# Nanobody design against a GIY-YIG domain-containing protein

The target is a GIY-YIG domain-containing protein from Pseudomonadota.

Target sequence, possibly a single domain: MTNLETDWWVYLVRCSDQSLYTGVTTDLVRRVDEHNGRQPGGARYTRARRPVALVWSERCNSRSEAQRQEAAVRRLSRRQKDRLIDHGDPGVSV

Starting nanobody, numbered sequentially along the chain: QVQLVESGGGSVQAGGSLRLSCAASGSTSSINSMGWYRQAPGKQRELVAAIFSGGITIYADFVKGRFTISRDNAKNTVYLQMNSLKPEDTAVYYCKANVRLSRRPHDLEPYWGQGTQVTVSS

Predicted complex (target, then binder):
Amino acid sequence: MTNLETDWWVYLVRCSDQSLYTGVTTDLVRRVDEHNGRQPGGARYTRARRPVALVWSERCNSRSEAQRQEAAVRRLSRRQKDRLIDHGDPGVSV
Amino acid sequence: QVQLVESGGGSVQAGGSLRLSCAASGSTSSINSMGWYRQAPGKQRELVAAIFSGGITIYADFVKGRFTISRDNAKNTVYLQMNSLKPEDTAVYYCKANVRLSRRPHDLEPYWGQGTQVTVSS
């Protein structure tokens, strides 16, 4: 059941100072480019901490679901976020 | 390449309990997360609870502590323990898995079970 509707993503990027930034988007590749200044946009937090790398993402069924998951991820401790990254990433570092 | 089979649905009186199970088979090592959604007649499918590979759980606001999601990694099975059921919980409950298809960040593919009916009588 592949649909043509816009996908929503919740994600974490790791910044140059090793801090983590949580966001939502419809296009992960474009959003990371924005954060890194390859396109207009981004965020004040990440602009000061470039380059950033995508370290975790999750595919959501709607904007409201993505925003709910974003809030939940933001409430996680750094230790919990680290566990999320270690288990939610398909092992890109491999 | 992941198959999801739900079970445990049925009819129960208000205040009762049910335990849903979702067994995953196939390429289960690529599962990024699993969750439960529900859809009542005439309504949109909505998230109930999700569990991520790191054990992090998320619940919809309407759950209010009545439901608990858990996972048995040895059986590749996710459970939804539903307590204090209300008539408004009546819906088809779907299991969903987001499966990572590659190292590319956007290569997550959703897989859905066929659903299991939960009916709560007043």

All structures and binding effects here are computed predictions, not experimental measurements.

## The CDR loops on the target's strands and helices

The first design mutates Ser102 to Leu and Pro105 to Ile in the binder's CDR3. Ser102 grazes target Pro90, while Pro105 rests on target Leu54 and makes a backbone hydrogen bond to target Ser57. According to the structural model, the pair decreases binding, so the parent sequence is kept. The variant cannot be placed reliably on the target, leaving the cause unclear.

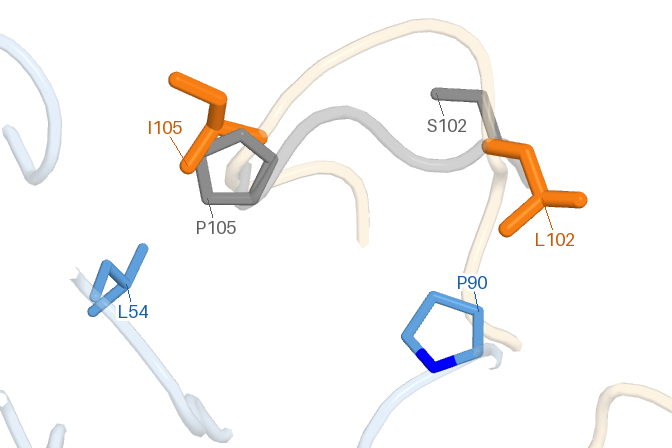
Pro105 to Ile and Ser102 to Leu are overlaid on the parent pose, with old side chains gray, new ones orange, and target Leu54 and Pro90 blue. Throughout, dashed lines are the polar contacts of just the one model drawn; the text counts only contacts that most of the models share.

In CDR1, binder Asn32 hydrogen-bonds to target Glu58. For the Asn32 to Gln design, the predicted verdict is an impaired binder, and the mutation is dropped. No dependable binding arrangement emerges. Gln keeps the amide but adds a methylene, which may position that polar group poorly.

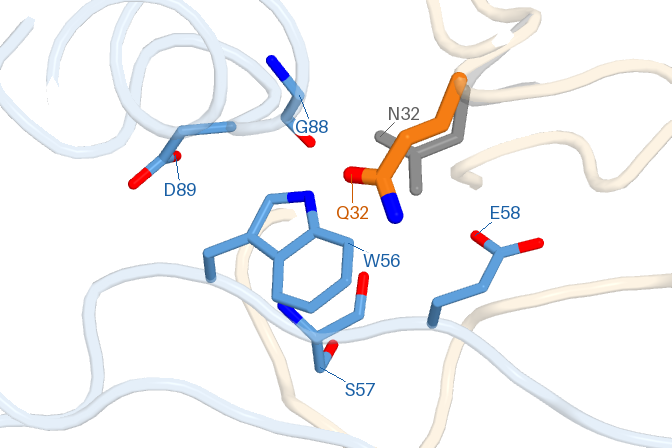
Asn32 to Gln is overlaid on the parent pose beside target Trp56, Ser57, Glu58, Gly88 and Asp89.

Ile56 to Tyr and Ile58 to Val change the binder's CDR2. Ile56 lies against target Leu76, Gln80 and Leu84, and Ile58 against target Gln69 and Ala72. Should the binder carry both mutations, its affinity is expected to fall, so both isoleucines stay. The variant's placement is uncertain. Tyr may crowd the target's leucines, or the shorter Val may cover less of the helix.

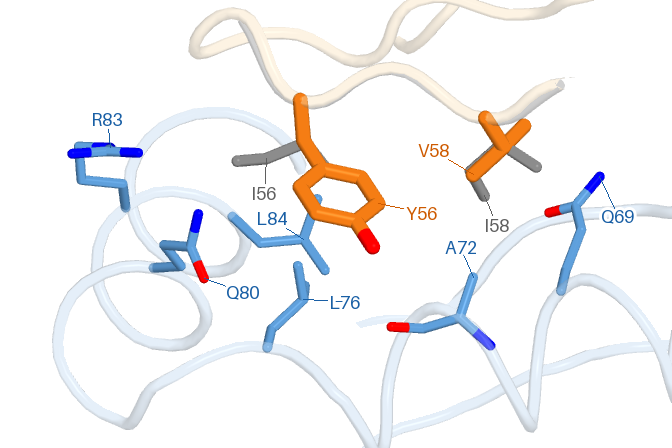
Ile56 to Tyr and Ile58 to Val are overlaid on the parent pose with target Gln69, Ala72, Leu76, Gln80, Arg83 and Leu84.

The next design combines Ser33 to Gly with Gly54 to Lys. Binder Ser33 hydrogen-bonds to target Glu58, and Gly54 brushes target Arg83 and His87. With these mutations, the modelled association seems to hold, and the parent sequence is unchanged. Gly33 has no steady target contact, but Lys54 lies against His87 and bonds to Arg83 through its own backbone. The gain may offset the loss.

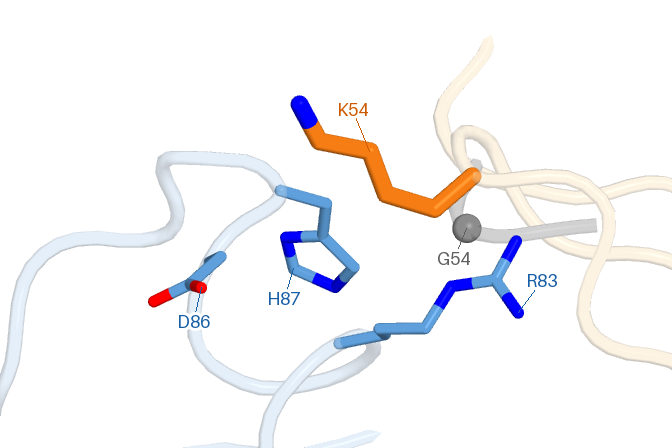
Gly54 to Lys is shown with target Arg83, Asp86 and His87.

Arg100 to Phe and Glu109 to Ser remove charges from CDR3, where Arg100 sits against target Pro90 and Glu109 forms a salt bridge with target Arg59. The model indicates that the pair decreases binding, and neither is kept. The new contacts are uncertain, although Ser cannot supply the charge that paired with Arg59, which may contribute.

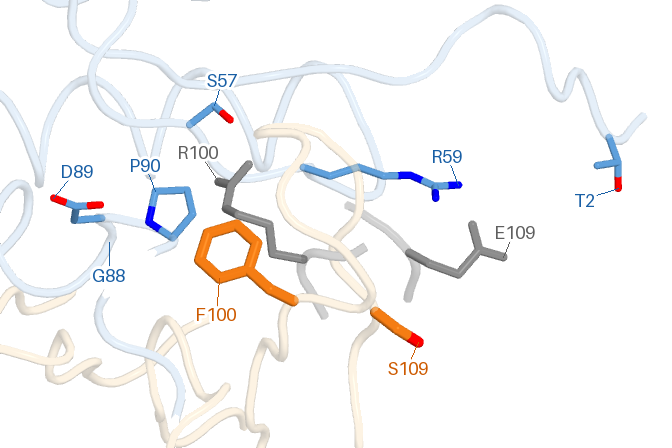
Arg100 to Phe and Glu109 to Ser are shown with target Thr2, Ser57, Arg59, Gly88, Asp89 and Pro90.

Another CDR3 design pairs Arg100 to Leu with His106 to Tyr, replacing residues that contact target Pro90 and Trp9, respectively. The computed verdict is an impaired binder, so the parent sequence stands. Without a trustworthy structure or separate variants, the loss cannot be assigned to either mutation.

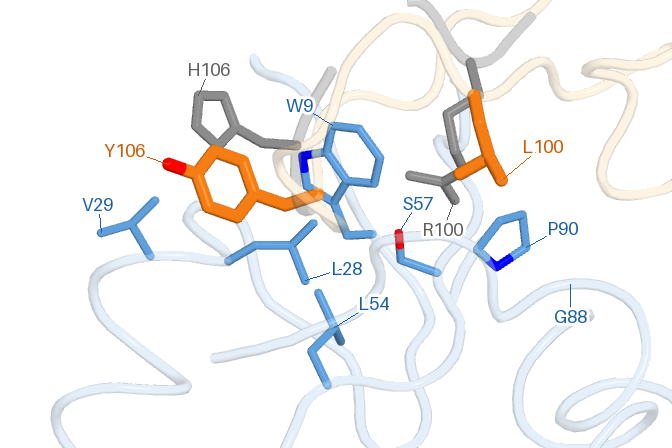
His106 to Tyr and Arg100 to Leu are shown with target Trp9, Leu28, Val29, Leu54, Ser57, Gly88 and Pro90.

## The target's strand edge and the surface around Arg83

Ser53 to Gly in CDR2 comes with Leu108 to Gln in CDR3. Ser53 leans on target His87 and hydrogen-bonds to its backbone. Leu108 contacts target Trp9, Glu58 and Arg59, and its backbone bonds to Arg59. Should the binder carry this pair, its predicted affinity rises sharply, and the design becomes the parent sequence.

Gln108 keeps the Trp9 and Arg59 contacts and the backbone bond, and adds side-chain hydrogen bonds to the backbone of target Ser57 and Arg59. An amide can satisfy exposed backbone groups along a strand, which Leu's side chain cannot. Gly53 only skims target Arg83, Leu84 and His87, but may let CDR2 settle closer. Either mutation, or both, could explain the gain.

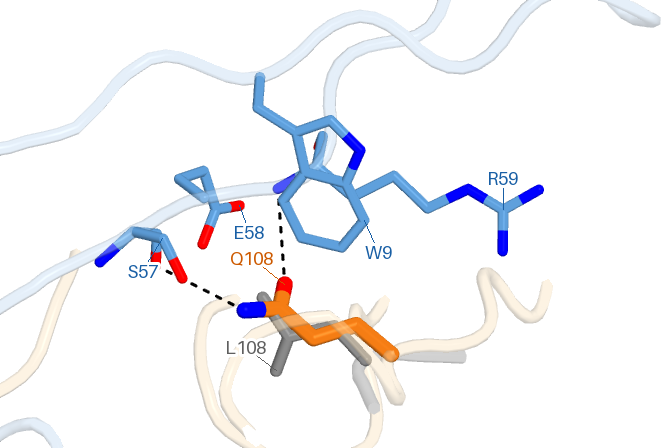
Leu108 to Gln is shown with target Trp9, Ser57, Glu58 and Arg59.

Binder Gly54 now makes a backbone hydrogen bond to target Arg83. With Gly54 to Ala, the modelled association seems to deteriorate, so Gly stays. Ala54 touches Arg83 but lacks the bond, which probably accounts for the decline. Lys54 made that bond in an earlier background, so side chains here do not always prevent it.

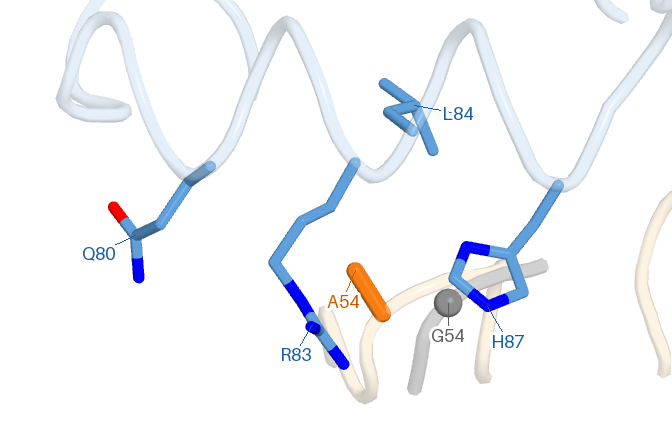
Gly54 to Ala is shown with target Gln80, Arg83, Leu84 and His87.

The next mutations are Ser29 to Gly and Gly55 to Val. Binder Ser29 has no lasting target contact, and Gly55 lightly meets target Arg83. According to the structural model, they greatly decrease binding and are discarded. Gly29 and Val55 engage the target no more than their predecessors, while binder Gly54 loses its bond to Arg83. The branched Val may distort the CDR2 turn, though a more flexible CDR1 could also matter.

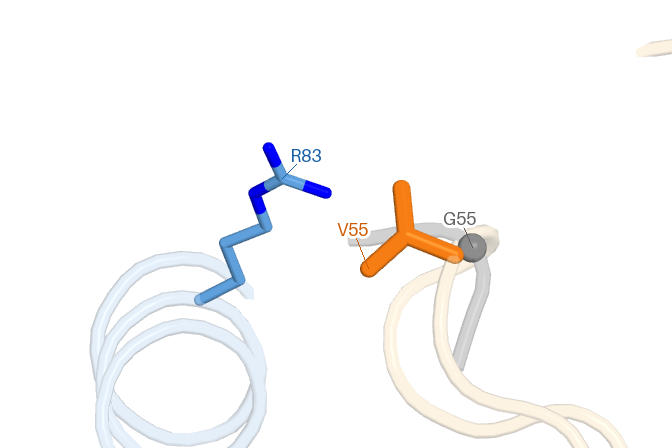
Gly55 to Val is shown beside target Arg83.

Pro105 to Leu and His106 to Tyr alter the CDR3 residues resting on target Leu54 and Trp9, respectively. The predicted verdict is an improved binder, and both mutations enter the parent sequence.

Leu105 spreads across target Leu54, Val55 and Trp56 and retains the backbone bond to target Ser57. Tyr106 lies against target Leu28 and Val29 instead of Trp9. Broader hydrophobic contact plausibly outweighs the accompanying loss of binder Asn32's bond to target Glu58. The same Tyr fared poorly alongside Arg100 to Leu, showing that a losing pair does not rule out each of its members.

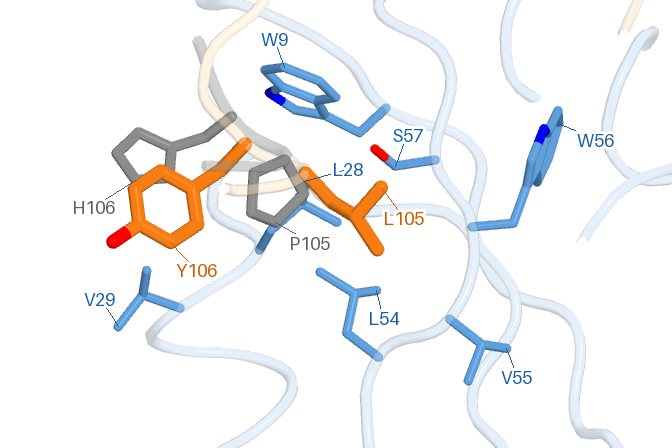
Pro105 to Leu and His106 to Tyr are shown with target Trp9, Leu28, Val29, Leu54, Val55, Trp56 and Ser57.

## Target Glu58, the His87 loop and the Gln69 helix

Gly53 to Tyr and Pro110 to Trp add aromatic rings to the binder. Gly53 grazes target Arg83, Leu84, His87 and Pro90, and Pro110 sits against target Arg59. Should the binder carry both, its affinity is predicted to fall, so neither is adopted.

Tyr53 contacts His87, and Trp110 covers target Arg59 and Asn61. Binder Asn32 regains its bond to target Glu58 and binder Glu109 its salt bridge with Arg59, but binder Lys96 loses its hydrogen bond to the Arg59 backbone. The added contacts may not repay a disturbed fit along the strand.

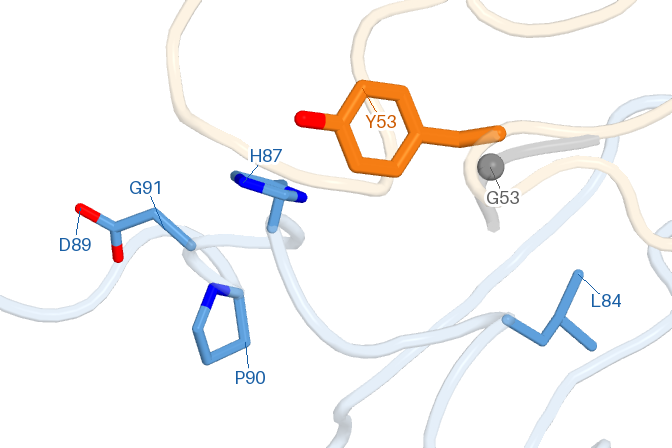
Gly53 to Tyr is shown with target Leu84, His87, Asp89, Pro90 and Gly91.

Ser33 to Ala removes the binder hydroxyl that bonds to target Glu58. With this mutation, the computed association appears to weaken, and Ser is retained. Ala33 hardly reaches Glu58, and a new salt bridge from binder Lys96 to target Glu65 does not make up the difference. The hydroxyl seems useful, and its earlier loss in Ser33 to Gly may have been masked by Lys54.

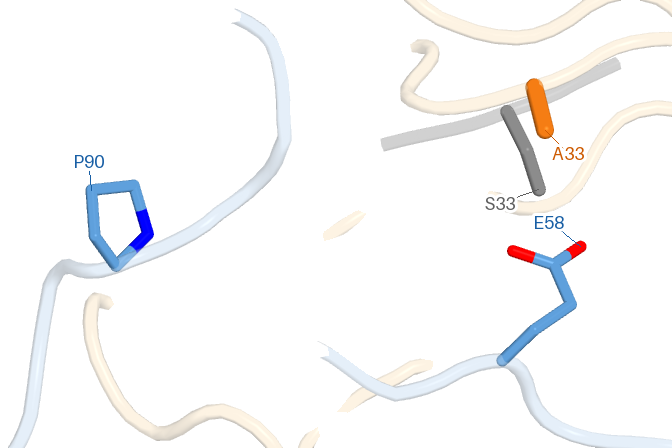
Ser33 to Ala is shown with target Glu58 and Pro90.

The next design makes Gly53 to Met and Arg100 to Gln. Binder Gly53 has only glancing contacts around target His87, while Arg100 now hydrogen-bonds to the backbone of target Gly88. In the model, the pair decreases binding severely and is set aside. No reliable complex is obtained. Crowding at position 53 and loss of the Arg100 bond are both possible causes.

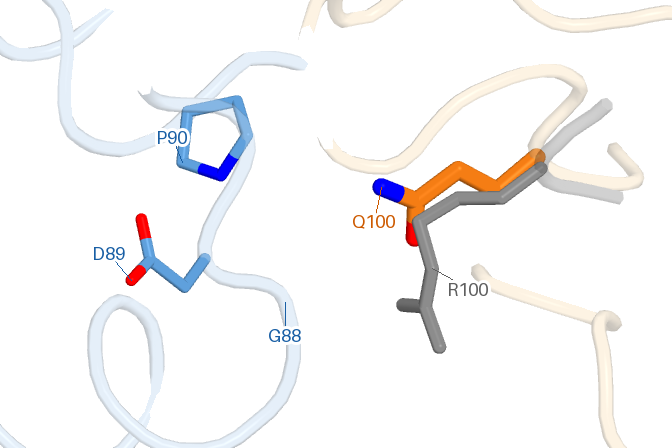
Arg100 to Gln is shown with target Gly88, Asp89 and Pro90.

In the current parent sequence, binder Asn32 hydrogen-bonds to the backbone of target Ser57. For Asn32 to Leu, the predicted verdict is an equivalent binder, and Asn stays. Leu32 gives up the bond and brushes target Gly88, Asp89 and Pro90. The amide thus seems dispensable in this background, and the contacts do not explain why Gln fared worse in the starting one.

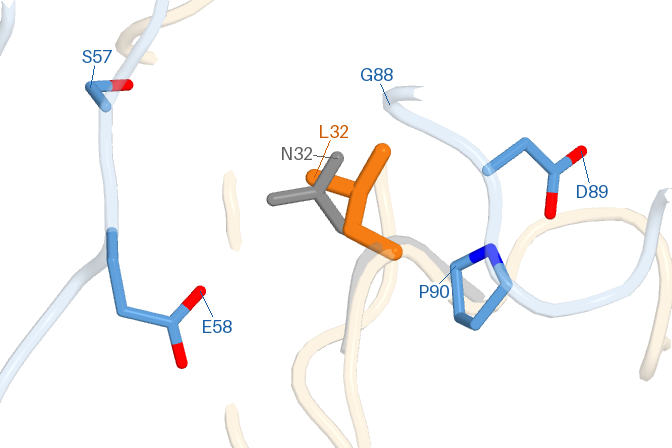
Asn32 to Leu is shown with target Ser57, Glu58, Gly88, Asp89 and Pro90.

Phe52 to Tyr and Gly53 to Ser add hydroxyls to CDR2. Phe52 nestles against target Trp56, Glu58 and Leu84, beside Gly53's faint contacts around target His87. Should the binder carry these mutations, its expected affinity falls steeply, so the parent sequence remains. The variant's position on the target is unresolved. The Tyr hydroxyl may fit poorly in a partly hydrophobic site, or restoring Ser53 may undo some of the earlier gain.

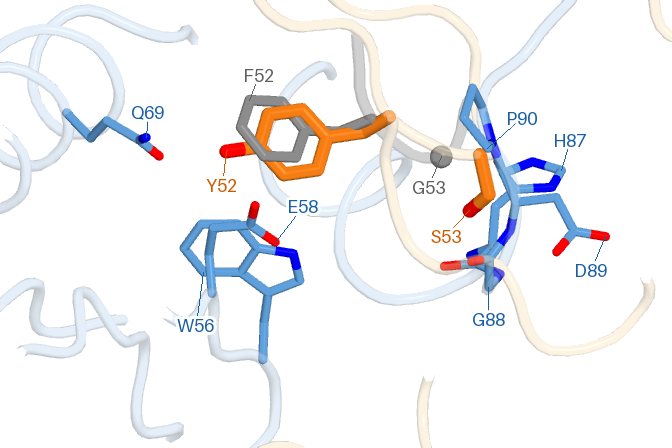
Phe52 to Tyr and Gly53 to Ser are overlaid on the parent pose with target Trp56, Glu58, Gln69, His87, Gly88, Asp89 and Pro90.

Binder Ile58 rests on Gln69 and Ala72 in a target helix. With Ile58 to Tyr, the modelled association seems to improve, and the mutation is carried forward. Tyr58 contacts the same residues, while in the binder framework Tyr37 gains contact with target Asn61 and Leu47 with target Glu65. Binder Asn98 loses its packing against target Glu58 but still hydrogen-bonds to it. The broad ring may cover the helix better and help seat the neighboring framework.

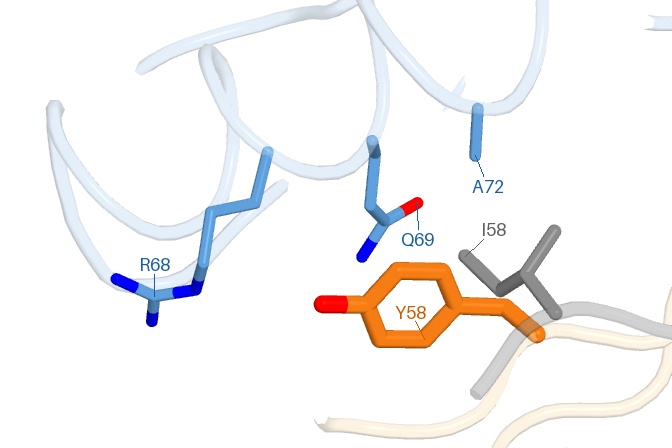
Ile58 to Tyr is shown with target Arg68, Gln69 and Ala72.

## The whole interface

The best design carries Ser53 to Gly, Ile58 to Tyr, Pro105 to Leu, His106 to Tyr and Leu108 to Gln. It is predicted to bind far better than the starting nanobody, and its interface is modelled with confidence.

Final sequence: QVQLVESGGGSVQAGGSLRLSCAASGSTSSINSMGWYRQAPGKQRELVAAIFGGGITYYADFVKGRFTISRDNAKNTVYLQMNSLKPEDTAVYYCKANVRLSRRLYDQEPYWGQGTQVTVSS

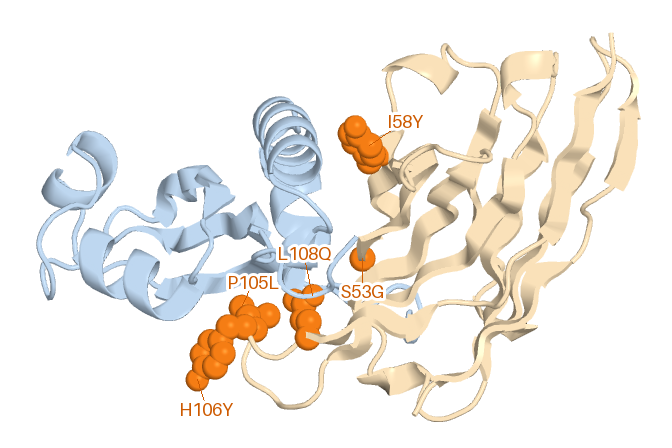
The final complex is shown with the target pale blue, the binder pale orange, and side chains that differ from the start as orange spheres.

The predictions favor polar partners along the target's Ser57 to Asn61 stretch. Binder Ser33 and Asn98 bond to target Glu58, while binder Lys96, Asn98 and Gln108 bond to the strand's backbone. Around this center they favor hydrophobic and aromatic binder residues: Phe52 on target Trp56 and Leu84, Ile56 on target Leu76 and Leu84, Tyr58 on target Gln69 and Ala72, Leu105 across target Leu54 to Trp56, and Tyr106 on target Leu28 and Val29. Of the retained mutations, only Ile58 to Tyr is tested alone.

The predictions also favor glycines at binder positions 53 to 55, preserving the backbone bond to target Arg83. They disfavor Gln32, Ala33 and Ala54 in the binder. Adding bulk at binder position 53 or 55, or replacing Phe52, Ile56 or Arg100, also looks best avoided, although that evidence comes entirely from paired mutations.